Client: The target is an HPt domain-containing protein from Chloroflexota: MQWAVKPWMQRQKMDRRDGITEQEQATSVLNPAALENLREIAGGDTVFLVELIDAFLDDAPRILAGMRQALEDGDAALLRQSAHSLKSNSAEFGAMALSKLCQEMEMIARAGVLAGALEKLTRIEAEYAKAQAALETAKRQL

The starting minibinder is: PSPKERRLQALDGELAEIQRELFDLGLEKYIAGKEIERLEREGAERNAEKIRAIEEILEEVDRAQDEKFDENDAVEEERAEVAA

Computed backbone of the complex, before any changes:
Amino acid sequence: MQWAVKPWMQRQKMDRRDGITEQEQATSVLNPAALENLREIAGGDTVFLVELIDAFLDDAPRILAGMRQALEDGDAALLRQSAHSLKSNSAEFGAMALSKLCQEMEMIARAGVLAGALEKLTRIEAEYAKAQAALETAKRQL
Amino acid sequence: PSPKERRLQALDGELAEIQRELFDLGLEKYIAGKEIERLEREGAERNAEKIRAIEEILEEVDRAQDEKFDENDAVEEERAEVAA
């Protein structure tokens, strides 16, 4: 149990009072409280926590590829299902910006009008890359 | 702290709890999904009744998770109004 949640939470409190804006802190890739919740439920079992992170990192590229294929095929139902899945999985790890983009994609797909969906997918892919890097870092600090 | 700061702290506490509930529901879905995969590899036809039972649980958990997303959105909206 070497992942030190407390210093990371304390750094965020201190940083906020020194002129760093709420938007800059709110754009942090992973909600620190979500990672602390993961640690609490895992009961300090870092092997289990790493397995959860690895499962997400294994699943998400497949889901993203599915979104791209759904756009190419004009398959709004598959796009909606894929966006719904990634929305849920992202929230699990506190990647709330990624989750929000996926929620927006889900709404686009539910409406059945895919205008703007490719641009949204590009943003989703970029935000996933940030979440992936943050989770790899969190994993190394375990 | 000021009354505004106290309200913001309370809303942040609500958001943290909602996000913990979102995580708990997401973990339940992940574990249930992995159990379905195991049962399918073991023998999908033999395990069809168990798989269907788990799928029904997944549907309930998914609905509960969507409700929590709606709650999260409402609390974030209130927080934005208080912060303005």

Consultant: Every structure, gain, loss and neutral result here is a computational estimate, not a measurement.

Client: Assume D62S is introduced into the binder. Is binding predicted to drop?

Consultant: Yes, it's predicted to drop. Asp62, on the binder's second helix, lies against the target's His84 and hydrogen-bonds to it. Serine is shorter and uncharged, so it may miss that partner, but this variant has no reliably modelled pose to show it.

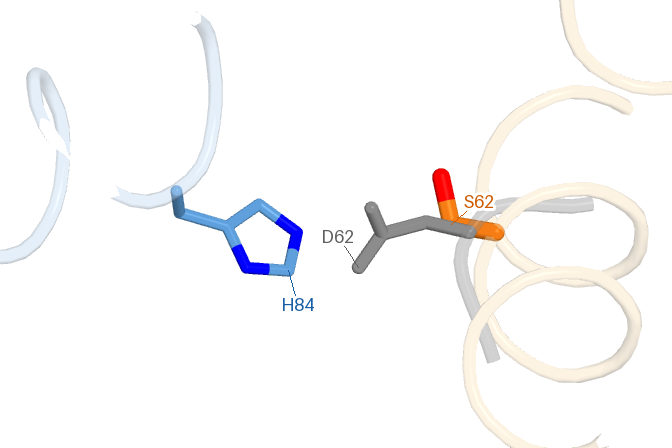
D62S beside target His84, overlaid on the earlier pose, with the old side chain gray, the new one orange and target residues blue. In every panel, a dashed line is a polar contact in that particular model; only those that persist from model to model count as bonds in the text.

Client: How do Y30I and D66G together affect affinity?

Consultant: Predicted affinity decreases. Tyr30, on the first helix, rests against the target's Leu52, and Asp66, on the second, forms a salt bridge with the target's Lys87. The substitutions remove the ring and the charge, but the resulting pose is uncertain and neither can be blamed alone.

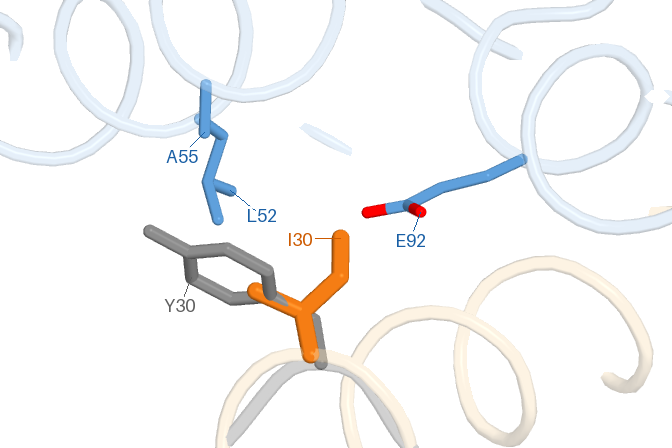
Y30I overlaid on the earlier pose, near target Leu52, Ala55 and Glu92.

Client: What's the verdict on I31L?

Consultant: Favourable: predicted binding improves greatly, and this becomes the running best. Ile31, on the first helix, has no lasting contact, whereas Leu31 meets the target's Phe48. Leucine branches farther from the backbone, which may help it reach that ring. The binder also shifts, its Gln19 gaining contacts and its Lys29 losing a hydrogen bond to target Ser88.

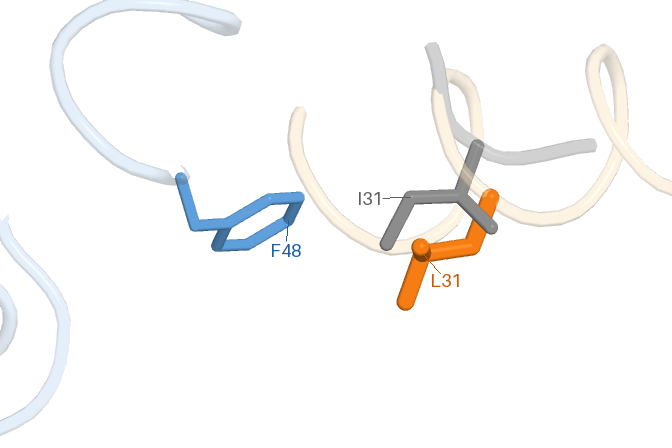
I31L beside target Phe48.

Client: Suppose D73F is added. Is binding predicted to drop?

Consultant: No, it's predicted to rise, so D73F is carried forward too. Asp73, on the second helix, only grazes the target's Gln103 in the running best. Phe73 lies against target Ser99, Lys100 and Gln103, and the pose adjusts. Those residues are polar, but their carbon segments probably offer the ring a surface.

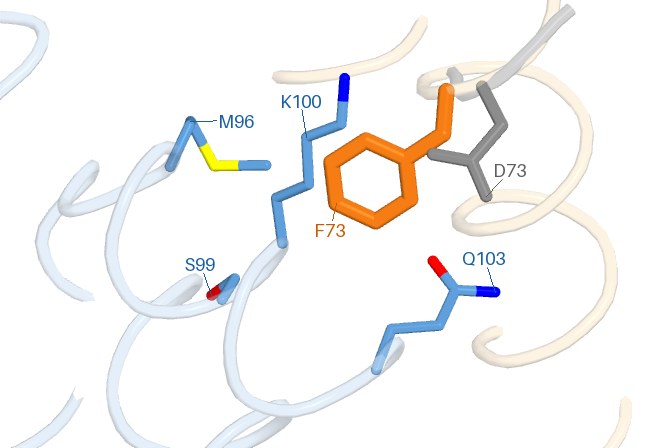
D73F near target Met96, Ser99, Lys100 and Gln103, with the old binder overlaid on the new pose.

Client: Evaluate the effect of D62H on affinity.

Consultant: Predicted affinity decreases sharply, so Asp62 stays. Its hydrogen bond to the target's His84 disappears, His62 finds no steady partner, and the binder shifts. Since serine also fares worse, His84 seems to favor a carboxylate opposite it.

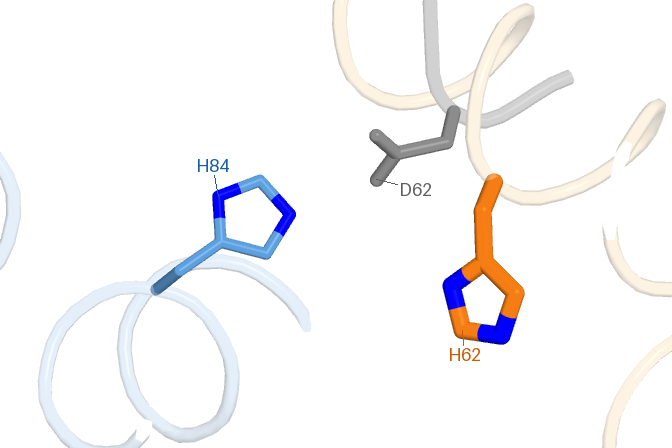
D62H beside target His84.

Client: What's the verdict on A32L with F69I?

Consultant: Favourable: computed binding improves greatly, and both join the running best. On the first helix, Ala32 touches the target's Trp3, while Leu32 has no regular partner. On the second, Ile69 keeps Phe69's contacts with target Lys87 and Ala91 but gives up Ser88. The pose moves, bringing binder Phe23 against target Ile41. A smaller residue at 69 may let the helices settle better, though neither substitution is tested alone.

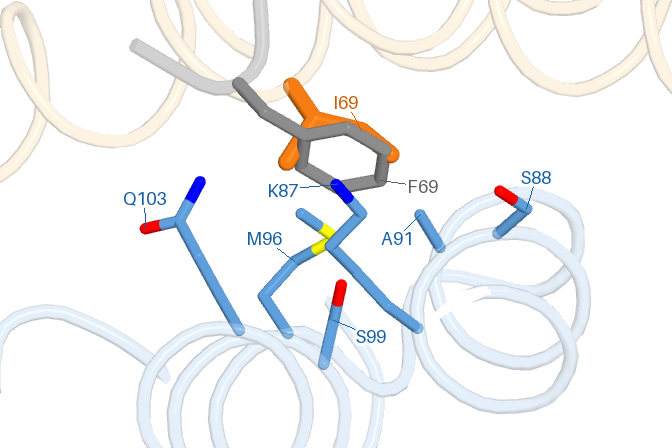
F69I among target residues including Lys87, Ser88 and Ala91.

Client: Assume Q65T is introduced. Is binding predicted to drop?

Consultant: No, it's predicted to stay level, and Gln65 remains. This second-helix position trades a hydrogen bond to the target's Glu92 for contact with its Ser88, which suggests the bond is replaceable.

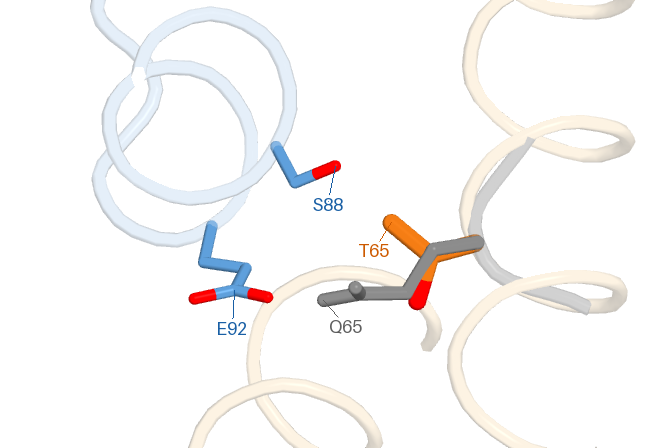
Q65T near target Ser88 and Glu92.

Client: What does L22Y do to affinity?

Consultant: Modelled affinity decreases, so Leu22 stays. Either side chain reaches from the first helix to the target's Ala91. Elsewhere, binder Leu27 swaps target Leu52 for Ile41, and binder Gln19 leaves target Ala33. The larger ring may disturb the surrounding fit, but the contacts offer no clear cause.

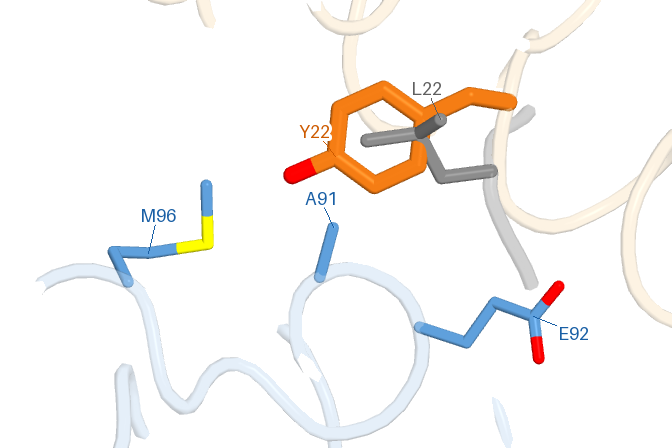
L22Y near target Ala91, Glu92 and Met96.

Client: And the verdict on Q19Y with Q65W?

Consultant: Unfavourable, with much weaker predicted binding; neither is kept. Gln19, on the first helix, touches target Asn31 and Ala33, and Tyr19 adds Ala34, Gly94 and Met96. Trp65 leans on target Ser88 and Glu92 without glutamine's hydrogen bond, and binder Lys29 loses its salt bridge to Glu92. The added bulk may cost more in polar pairing than it gains in surface, though the substitutions' shares can't be separated.

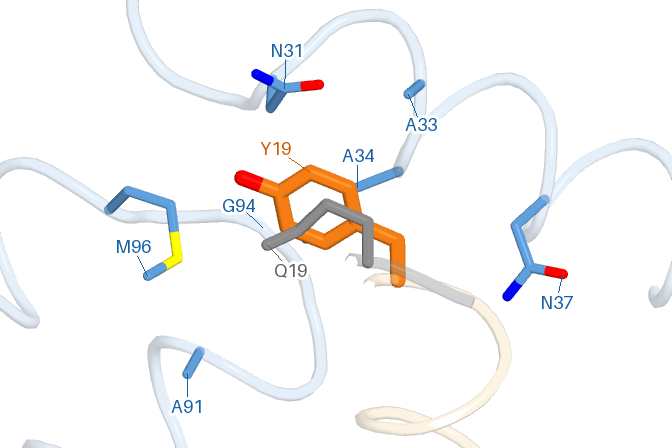
Q19Y among target residues including Asn31, Ala33, Ala34, Gly94 and Met96.

Client: If Q19S is introduced, is binding predicted to drop?

Consultant: No, it's expected to hold level, and Gln19 stays. In place of the contacts with target Asn31 and Ala33, Ser19 hydrogen-bonds to the backbone of target Ala34, while its own backbone bonds to target Asn37. That looks like an even exchange.

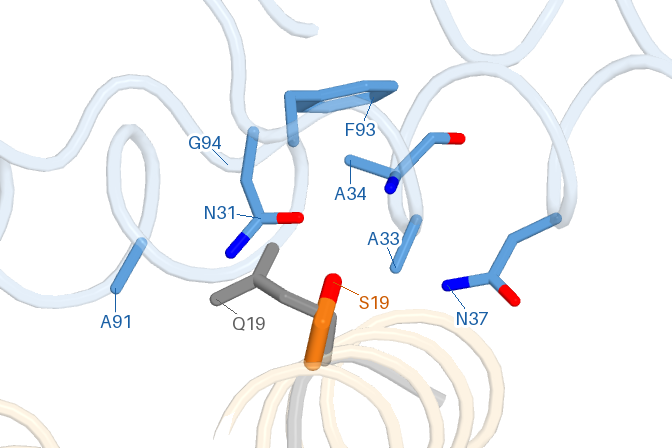
Q19S among target residues including Asn31, Ala33, Ala34 and Asn37.

Client: Evaluate G26Q together with E76M.

Consultant: Predicted affinity decreases, and both are left out. Gly26, on the first helix, and Glu76, on the second, only brush target Glu92 and Met96 respectively. Gln26 and Met76 make those contacts firmer, and Gln26 hydrogen-bonds to target Asn89. But the binder loses its Lys29 salt bridge, Leu27's contact with target Leu52 and Tyr30's with target Phe48. Filling the space beside glycine could be responsible, though the pair can't establish that.

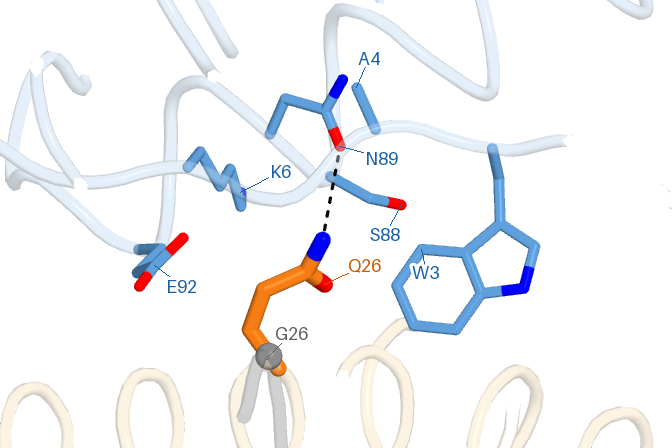
G26Q among target residues including Ser88, Asn89 and Glu92.

Client: What's the verdict on K4R?

Consultant: Neutral. Predicted binding is essentially unchanged, so Lys4 stays. Early in the first helix, neither positive side chain engages the target consistently.

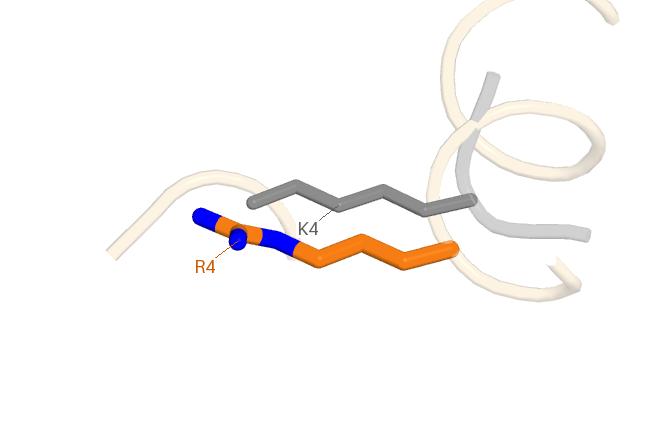
K4R, with no target residue near enough to draw.

Client: Assume Q65V and N72T are both introduced. Is binding predicted to drop?

Consultant: No, it's predicted to stay level, and the running best stands. Like threonine, Val65 exchanges the hydrogen bond to target Glu92 for contact with target Ser88. Farther along the second helix, Thr72 touches target Met96 as Asn72 does.

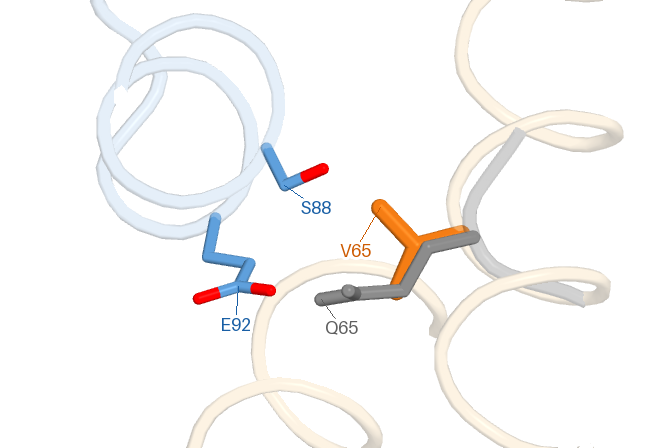
Q65V near target Ser88 and Glu92.

Client: How does A16R affect affinity?

Consultant: There's no discernible effect on computed affinity, so Ala16 stays. On the first helix, alanine hardly reaches target Ala33, while arginine rests against it, and binder Arg20 gains a salt bridge to target Glu40. The contacts don't explain why these additions bring no benefit.

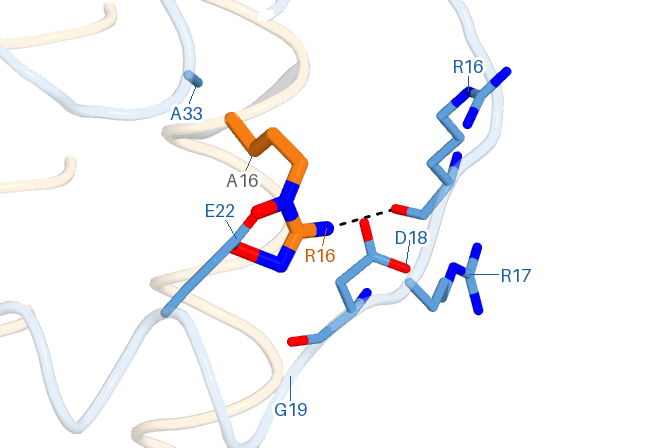
A16R near target residues including Asp18, Glu22 and Ala33, with the old binder overlaid on the new pose.

Client: What's the verdict on Q19H with I69L?

Consultant: Unfavourable, with weaker predicted binding, so neither is adopted. His19 leaves target Asn31 and Ala33 for Met96, while Leu69 keeps isoleucine's target partners, Lys87 and Ala91. Binder Lys29 and Gln65 both lose their bonds to target Glu92, which may explain the decline, whichever substitution causes it.

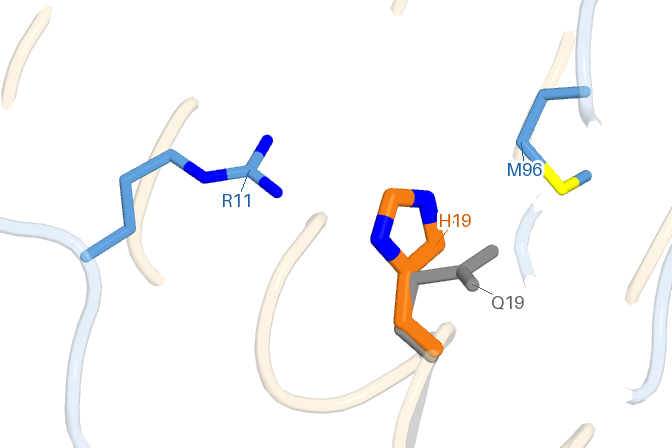
Q19H near target Arg11 and Met96, with the old binder overlaid on the new pose.

Client: Suppose A84S is introduced. Is binding predicted to drop?

Consultant: No, it's predicted to stay level, and Ala84 remains. At the binder's tail, neither alanine nor serine keeps contact with the target.

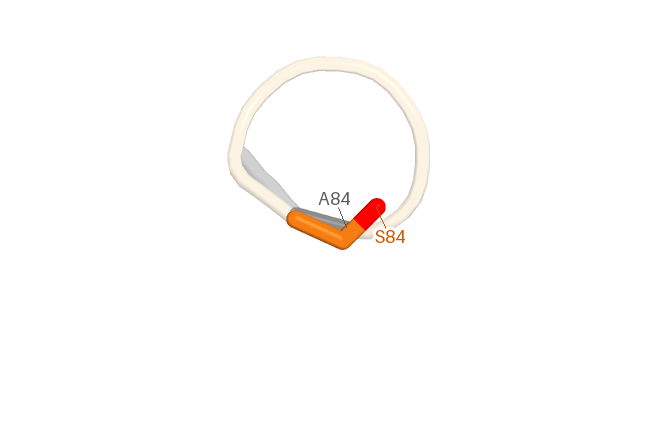
A84S, with no target residue near enough to draw.

Client: Which design is best overall?

Consultant: The one carrying I31L, A32L, F69I and D73F. It is predicted to bind far better than the start, with a confidently modelled interface: PSPKERRLQALDGELAEIQRELFDLGLEKYLLGKEIERLEREGAERNAEKIRAIEEILEEVDRAQDEKIDENFAVEEERAEVAA

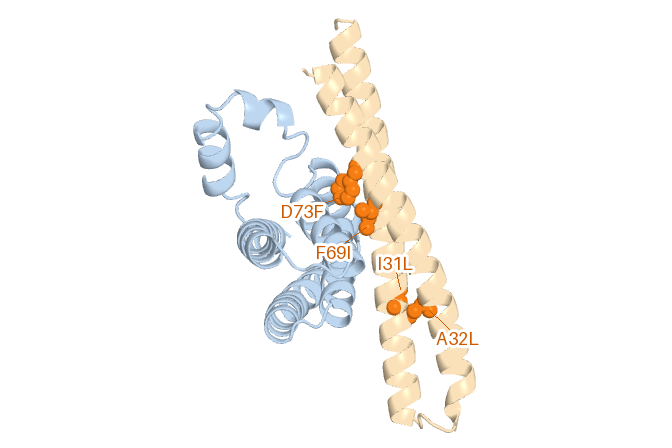
The final complex, with the target pale blue, the binder pale orange and the side chains that differ from the start as orange spheres.

Client: So what does this target want from a binder?

Consultant: The predictions favor a hydrophobic face on the first helix: Phe23 against the target's Leu38 and Ile41, and Leu27, Tyr30 and Leu31 over its Phe48 and Leu52 patch. On the second helix they favor an aromatic Phe73 along the target's Met96 to Gln103 stretch, and a compact Ile69, though its benefit is seen only alongside Leu32.

They also favor keeping the polar pairs: binder Asp62 with target His84, binder Asp66 with target Lys87, and binder Lys29 with target Glu92. Only Asp62 among them is tested alone. Binder position 19 tolerates serine, and 65 tolerates threonine or valine.

The predictions argue against replacing Asp62, putting tyrosine at 22, or placing large aromatics at 19 and 65 together. Extra contact appears to be a poor bargain when it displaces interactions already in place.